The starting design was a minibinder of 73 residues directed at lipid A deacylase from Alteromonadales.

Target sequence: MKLYKLFLIAITLYAGAATAAQNYFSMSYIQGEGDVRGVKVAYQYALDYQIEGFEELEIYLEANANFFEYDDPKRYDANLGLSLSPVIFYPIGSIAGNRVFAEFGIGLSLLDDTKFAGKNISTHYQFEDRLGIAMKFGEAEQHSVSLKYFHYSNAGIKKPNPGLDFISLSYSRAL

Starting binder sequence: VNFSPENIGIIKAIILIVATTVKAKKEGGGDDEDAKKKAHKEFKSKLKDVKEATGLSDKHVEILEAIHQIMLF

Modelled complex:
Amino acid sequence: MKLYKLFLIAITLYAGAATAAQNYFSMSYIQGEGDVRGVKVAYQYALDYQIEGFEELEIYLEANANFFEYDDPKRYDANLGLSLSPVIFYPIGSIAGNRVFAEFGIGLSLLDDTKFAGKNISTHYQFEDRLGIAMKFGEAEQHSVSLKYFHYSNAGIKKPNPGLDFISLSYSRAL
Amino acid sequence: VNFSPENIGIIKAIILIVATTVKAKKEGGGDDEDAKKKAHKEFKSKLKDVKEATGLSDKHVEILEAIHQIMLF
Repeated sequence: MKLYKLFLIAITLYAGAATAAQNYFSMSYIQGEGDVRGVKVAYQYALDYQIEGFEELEIYLEANANFFEYDDPKRYDANLGLSLSPVIFYPIGSIAGNRVFAEFGIGLSLLDDTKFAGKNISTHYQFEDRLGIAMKFGEAEQHSVSLKYFHYSNAGIKKPNPGLDFISLSYSRAL
Repeated sequence: VNFSPENIGIIKAIILIVATTVKAKKEGGGDDEDAKKKAHKEFKSKLKDVKEATGLSDKHVEILEAIHQIMLF
């Protein structure tokens, strides 16, 4: 008797998880100022948390790694960045039945050097801010493509703080 | 394609945030507080026009202005 109620509860939790709780792995091409480019790999863990008044937000904790390359092979600037960022997705419409989202996130990064693309960024820590548009597709929304703008800064805690800016083209797949 | 006028306003605002942020950094080198303040004023003015054209809500305008501040500073 109570087993079917437990089963219905499990289905409800799973269905809620399936709509917002899929975890994703991402591969991105990143292009920045000063002929810096790279690859970003990311893991997005779906958070089982809803903000009151904003229940349509899909919320993730993203861990990512950036691998930077420069056109000048003699440049000894940062090659690796690690980040941890809360990310929100806000549904804004659809294309051919595929949901489209605005994406925003704020987090923290650590770079392996304070010299980056010919700039002094003063600190190994940098805040990671992103803003973009994503489309989820596939019957279970197991695929996503996105175009994002990333901004890294130390928020003026230490000068100089020139900021590091990237455009990112990303593909993500549910795990 | 199914985007409400309000959601088109959000898309336009995102484009404006990126464009004004990039412009301020090119003009001021990333550390120019006056260039950042000018860019934020420009964004707020253009966002008002987007609001009027698309019916973007006051709540969304406030959030988008806060996002621009975060991305810019």

The binder laid helices 1 and 3 across the target's strands. From helix 1, I10, I14 and V18 met target Y90, L131 and Y149, respectively. From helix 3, I67 and M71 covered the area around target F104 and D129. Binder F3, in the N-terminal loop, rested against target I92 and V100, while binder K25 and D31 formed salt bridges with target D165 and K159.

All structures and changes in binding described here were computed from modelled interfaces, not measured. Each round altered the best design so far, called the parent.

## Round 1: I14V and M71E

Together, I14V and M71E were predicted to be strongly damaging. Binder V14 still touched target L131, as isoleucine had. M71 had packed against target D129, R130 and Y149 and made a backbone hydrogen bond to H151, whereas E71 lost these contacts and put a negative charge near D129. Lost packing and repulsion were the likely causes, although the smaller valine may have contributed.

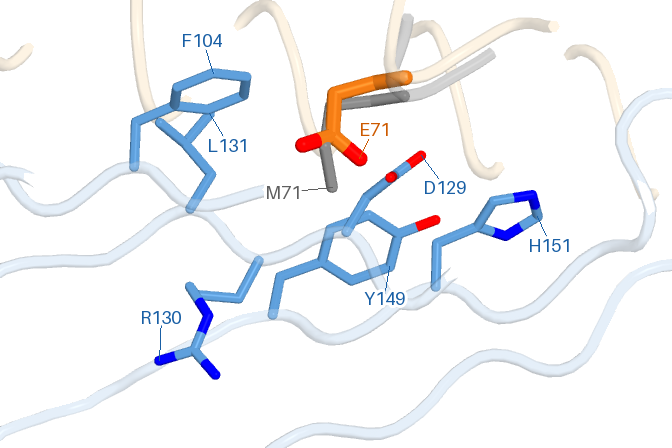
M71E near target D129, R130, Y149 and H151, with the old side chain gray, the new one orange and target residues blue. Each close-up shows one of several predicted models, with close polar atoms joined by dashes; the description keeps to bonds found in a majority of the models.

## Round 2: K25V

The K25V substitution in helix 1 was predicted to be tolerated, with no gain, so the parent stayed. Valine still packed against target D165 but gave up lysine's salt bridge to it and a hydrogen bond to target H151. Meanwhile, binder G30 gained backbone hydrogen bonds with target N161 and P162, which may have offset the loss.

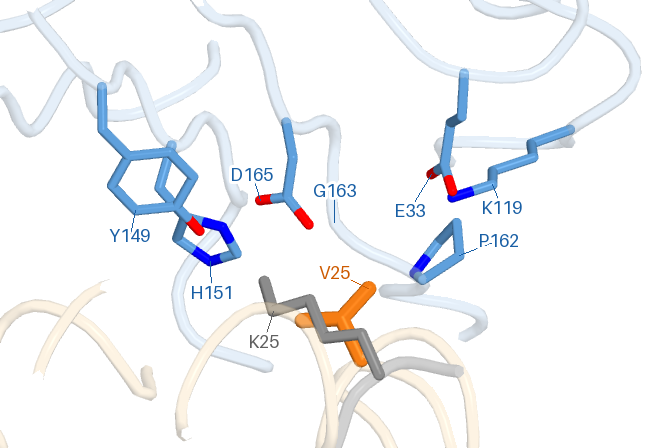
K25V with target H151, P162, G163 and D165.

## Round 3: H60K

H60K, in helix 3, was predicted to be advantageous and was carried forward. Both histidine and lysine hydrogen-bonded to target Y90, so the contacts alone did not explain the gain. The longer, more flexible lysine may have reached the tyrosine more comfortably.

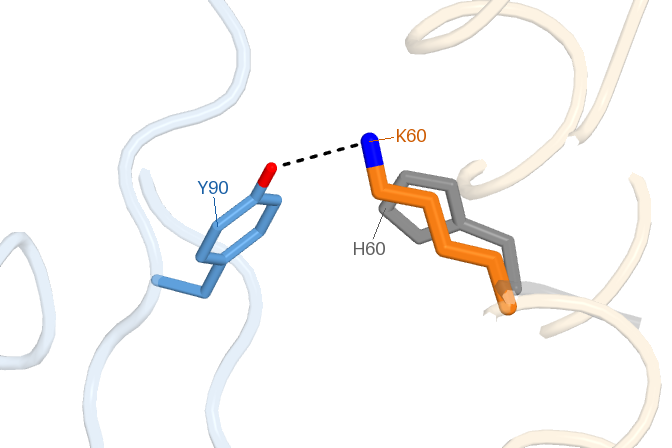
H60K beside target Y90.

## Round 4: I67A

Replacing binder I67 with alanine, I67A, was predicted to be damaging. Isoleucine had spanned target F104 and L131 from helix 3, but alanine reached only F104. A lone methyl group probably left this hydrophobic patch underfilled.

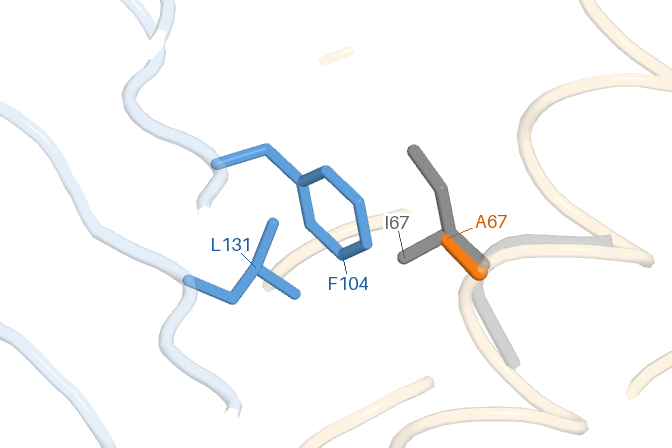
I67A with target F104 and L131.

## Round 5: I10T and I14A

The helix 1 pair I10T and I14A was predicted to be severely damaging. Binder I10 had packed against target Y90 and I92, while the smaller, more polar threonine only grazed I92. A14 kept its contact with target L131, but binder I67 lost its own, and binder M71 left target R130. Removing so much nonpolar surface probably loosened the interface, though neither substitution could be blamed alone.

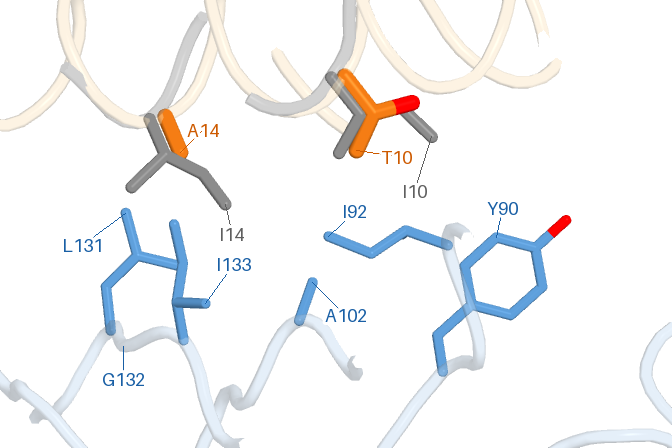
I10T and I14A with target Y90, I92 and L131.

## Round 6: I10Y and V18Y

Introducing tyrosines through I10Y and V18Y was predicted to be highly damaging. Binder Y10 retained target Y90 and I92, and Y18 added target I167 to valine's contact with Y149. In helix 3, however, K59 came away from target F54 and K60 lost its hydrogen bond to target Y90. Bulky rings on one helix may have disturbed the seating of the other.

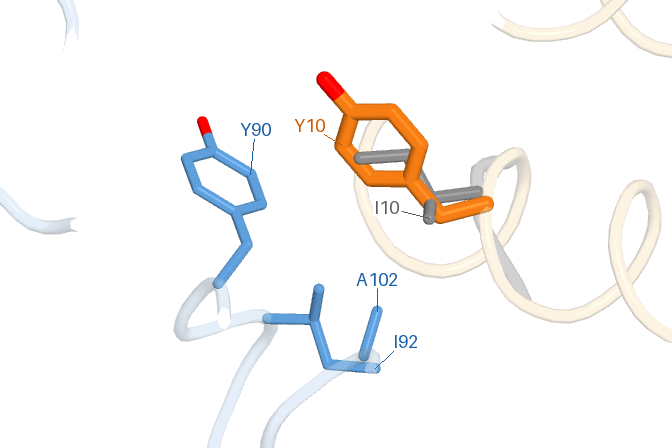
I10Y with target Y90, I92 and A102.

## Round 7: F3V and I17M

F3V combined with I17M was predicted to be damaging. Binder F3 had covered target I92, G93, I95 and V100, whereas valine merely brushed I92 and G93. M17 met target L131 as isoleucine had, but binder K25, I67 and M71 each lost some packing. Removal of the ring was the most visible explanation, although it was not tested separately.

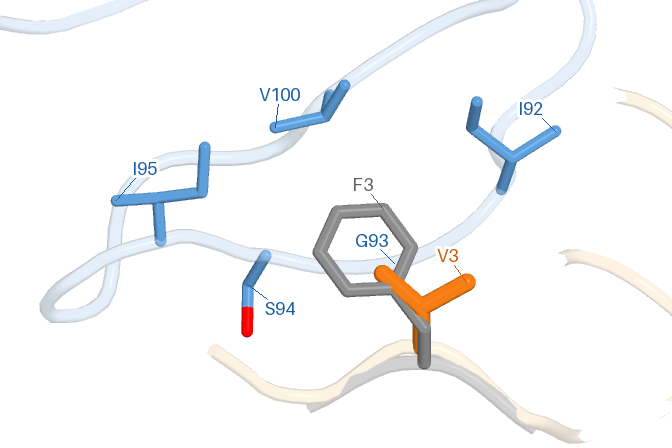
F3V with target I92, G93, I95 and V100.

## Round 8: N2I and F3W

In the N-terminal loop, N2I with F3W was predicted to be damaging. Binder N2 had shared a backbone hydrogen bond with target S94, which I2 lacked. W3 hydrogen-bonded to the backbone of S94 and kept most of phenylalanine's partners, but lost target I95. Binder V1 also settled against target P91, I92 and G93. The loop appeared to have rearranged, and its new contacts apparently did not make up for the old ones.

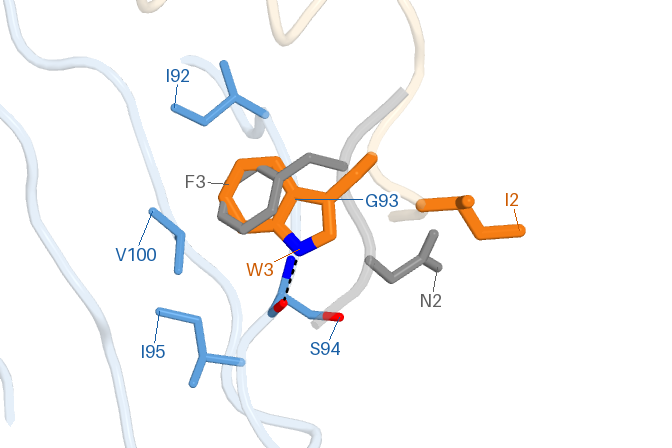
N2I and F3W with target I92, S94, I95 and V100.

## Round 9: I63V

Shortening binder I63 through I63V was predicted to be tolerated, and the parent was retained. Isoleucine had packed against target F54, while valine had no lasting target contact. This suggested that the helix 3 contact with that loop residue contributed little.

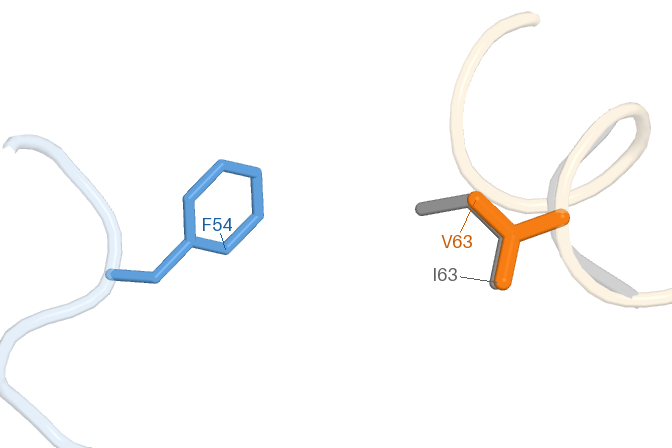
I63V near target F54.

## Round 10: L64F and M71F

Two helix 3 substitutions, L64F and M71F, were predicted to be advantageous and gave a new parent. Binder position 64 made no regular target contact before or after. F71 kept methionine's contacts and added packing against target F104, L131 and H151. Elsewhere, binder K60 exchanged its hydrogen bond to target Y90 for packing, I67 left target L131 and I70 left target F104.

A broad ring plausibly suited this site, which offered aromatic and aliphatic surfaces, better than the glutamate of round 1. An indirect contribution from F64 remained possible.

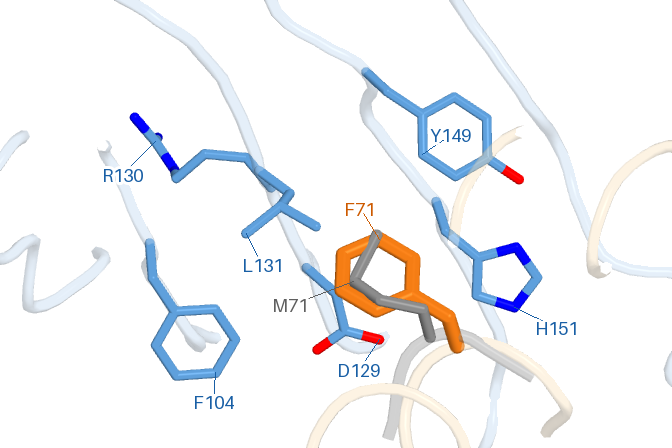
M71F with target F104, D129, R130, L131, Y149 and H151.

## Round 11: I10F and I67V

When I10F and I67V were made together, the result was predicted to be damaging. Binder F10 added target A102 to its contacts with Y90 and I92, and V67 still met target F104. Yet binder K60 lost its packing on target Y90, and I63 lost target F54. As in round 6, a ring at position 10 coincided with lost helix 3 contacts, hinting at crowding, though trimming I67 could also have mattered.

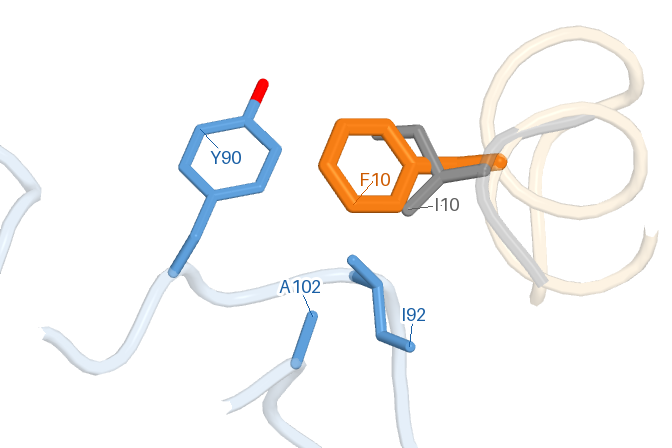
I10F with target Y90, I92 and A102.

## Round 12: E27V and K37E

E27V in helix 1 and K37E in helix 2 were jointly predicted to be neutral and were not kept. Neither binder position touched the target consistently, before or after. Binder D31 gained packing on target P160 and F73 on target A155, without evident benefit.

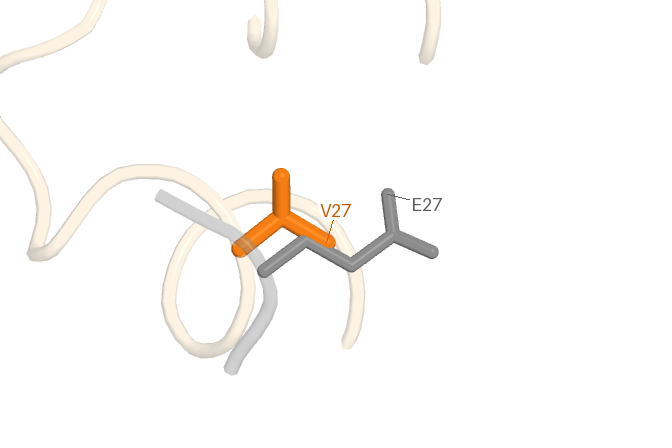
E27V, with no target residue close enough to be drawn.

## Round 13: V1Q

At the binder's N-terminus, V1Q was predicted to be tolerated, leaving the parent in place. Valine had skimmed target S94 and I95, whereas glutamine packed against I95 and binder F3 gained contact with S94. A chain end is often mobile, which may explain why the extra contact counted for little.

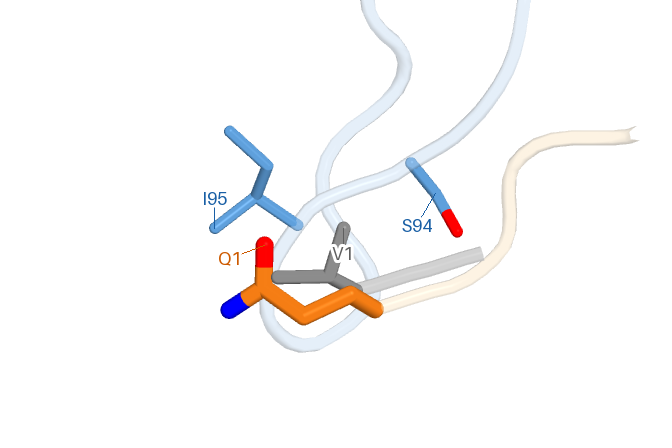
V1Q with target S94 and I95.

## Round 14: K12I and F73L

The combination of K12I and F73L was predicted to be advantageous, and both were carried forward. Binder position 12, in helix 1, made no persistent target contact with either side chain. At the C-terminus, F73 had made backbone hydrogen bonds to target S153 and N161; L73 bonded to H151 and S153 and packed against A155. Binder D31 gained target P160, while I63 lost target F54. Leucine may have let the chain end sit better against the strand, but an effect of I12 could not be excluded.

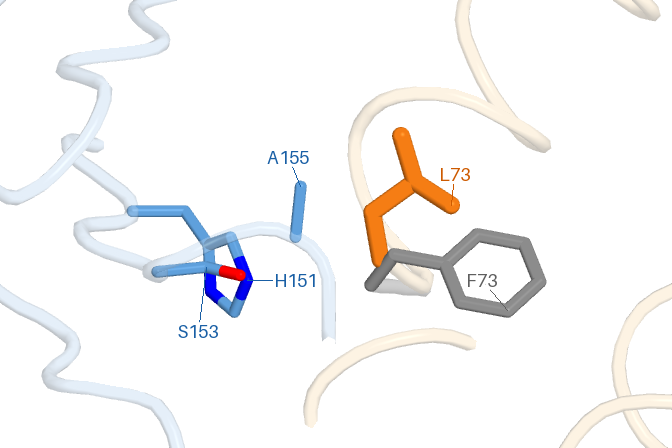
F73L with target H151, S153 and A155.

## Round 15: N7F

On its own, N7F in helix 1 was predicted to be strongly damaging. Binder N7 had packed against target I92 and hydrogen-bonded to its backbone. Phenylalanine could not make that bond and instead packed against target I92, G93 and V100, the very residues that binder F3 now lost. The new ring appeared to displace an existing one while sacrificing a polar anchor. New contacts from binder I11 and I14 to target I133 did not compensate.

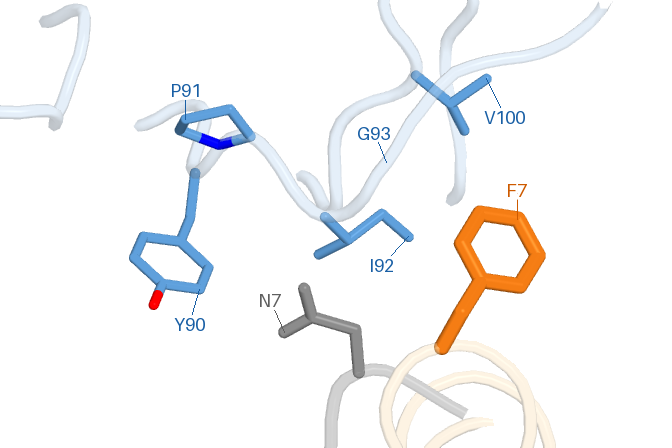
N7F with target I92, G93 and V100.

## Round 16: V18T and K25Y

Pairing V18T with K25Y was predicted to be very damaging. Binder T18 still met target Y149, but brought a hydroxyl to a formerly nonpolar contact. In this parent, K25 formed salt bridges with target E33 and D165 and hydrogen-bonded to the backbone of G163, despite the like charge of target K119 nearby. Y25 held no stable target contact. The whole binder shifted, with N2 losing its bond to target S94 and F3 leaving target I95 and V100.

Since K25V had been tolerated in an earlier parent, lost charge was probably not the whole explanation. Tyrosine's bulk or threonine's polarity may have mattered more.

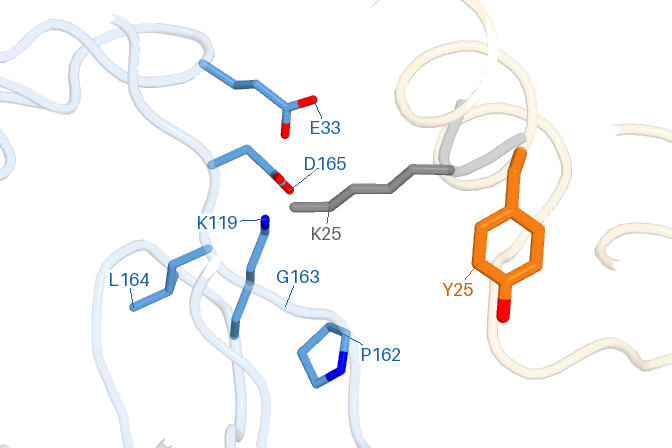
K25Y with target E33, K119, G163 and D165.

## Round 17: K59Y

K59Y, in helix 3, was predicted to be tolerated and was not adopted. Tyrosine packed against target F54 just as lysine had, and binder K25 gained packing on target E33. Offering F54 an aromatic partner brought no apparent reward, consistent with the minor role suggested by round 9.

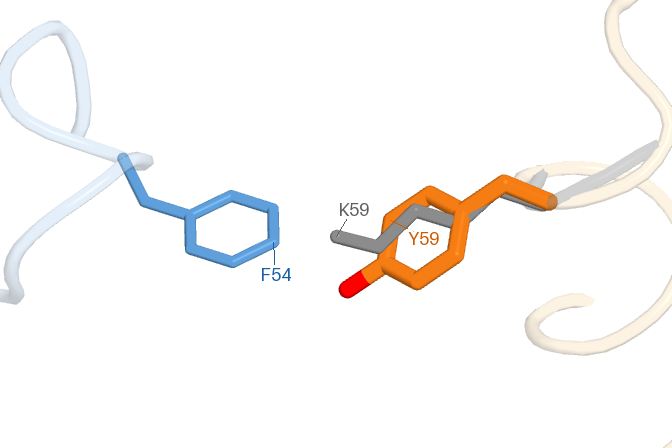
K59Y beside target F54.

## Round 18: K37E

Made alone, K37E was predicted to be neutral, so the parent stood. Neither lysine nor glutamate engaged the target from this helix 2 position, which probably explained why reversing the charge mattered so little.

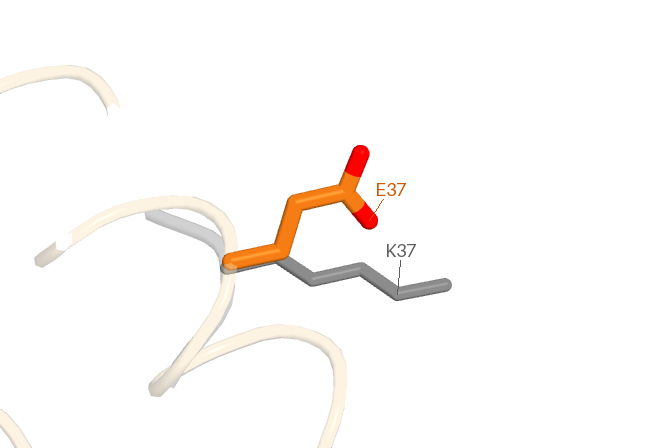
K37E, with no target residue near enough to be shown.

## The resulting design

The best design came from round 14 and carried K12I, H60K, L64F, M71F and F73L. It was predicted to bind far better than the starting design, and its interface was modelled with confidence.

Final binder sequence: VNFSPENIGIIIAIILIVATTVKAKKEGGGDDEDAKKKAHKEFKSKLKDVKEATGLSDKKVEIFEAIHQIFLL

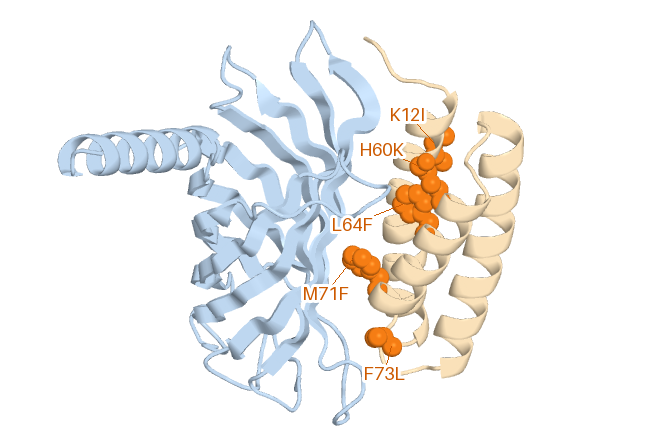
The whole final complex, with the target pale blue, the binder pale orange and side chains that differ from the start as orange spheres.

## What this target wants from a binder

The predictions favored close hydrophobic packing across the target's strands. Binder I10, I14 and V18 supplied medium-sized aliphatic groups to target Y90, I92, L131 and Y149, and position 67 needed more than alanine against target F104. The best design placed phenylalanine at binder position 3, over target I92 and V100, and at position 71, among target F104, L131, Y149 and H151. Leucine at position 73 suited the area by target A155. Much of this evidence came from paired substitutions, so individual preferences remained inferences.

Among polar residues, the predictions favored keeping binder N7 bonded to the backbone of target I92, and lysine over histidine at position 60 beside target Y90. Binder positions 1, 37, 59 and 63 accepted the changes tried, and position 25 accepted valine.

Designs were predicted to fare worse when they put a negative charge near target D129, shrank the central hydrophobic side chains or made them polar, reworked binder positions 2 and 3, or placed aromatic rings along the contact face of helix 1, where added contacts repeatedly came at the expense of existing ones.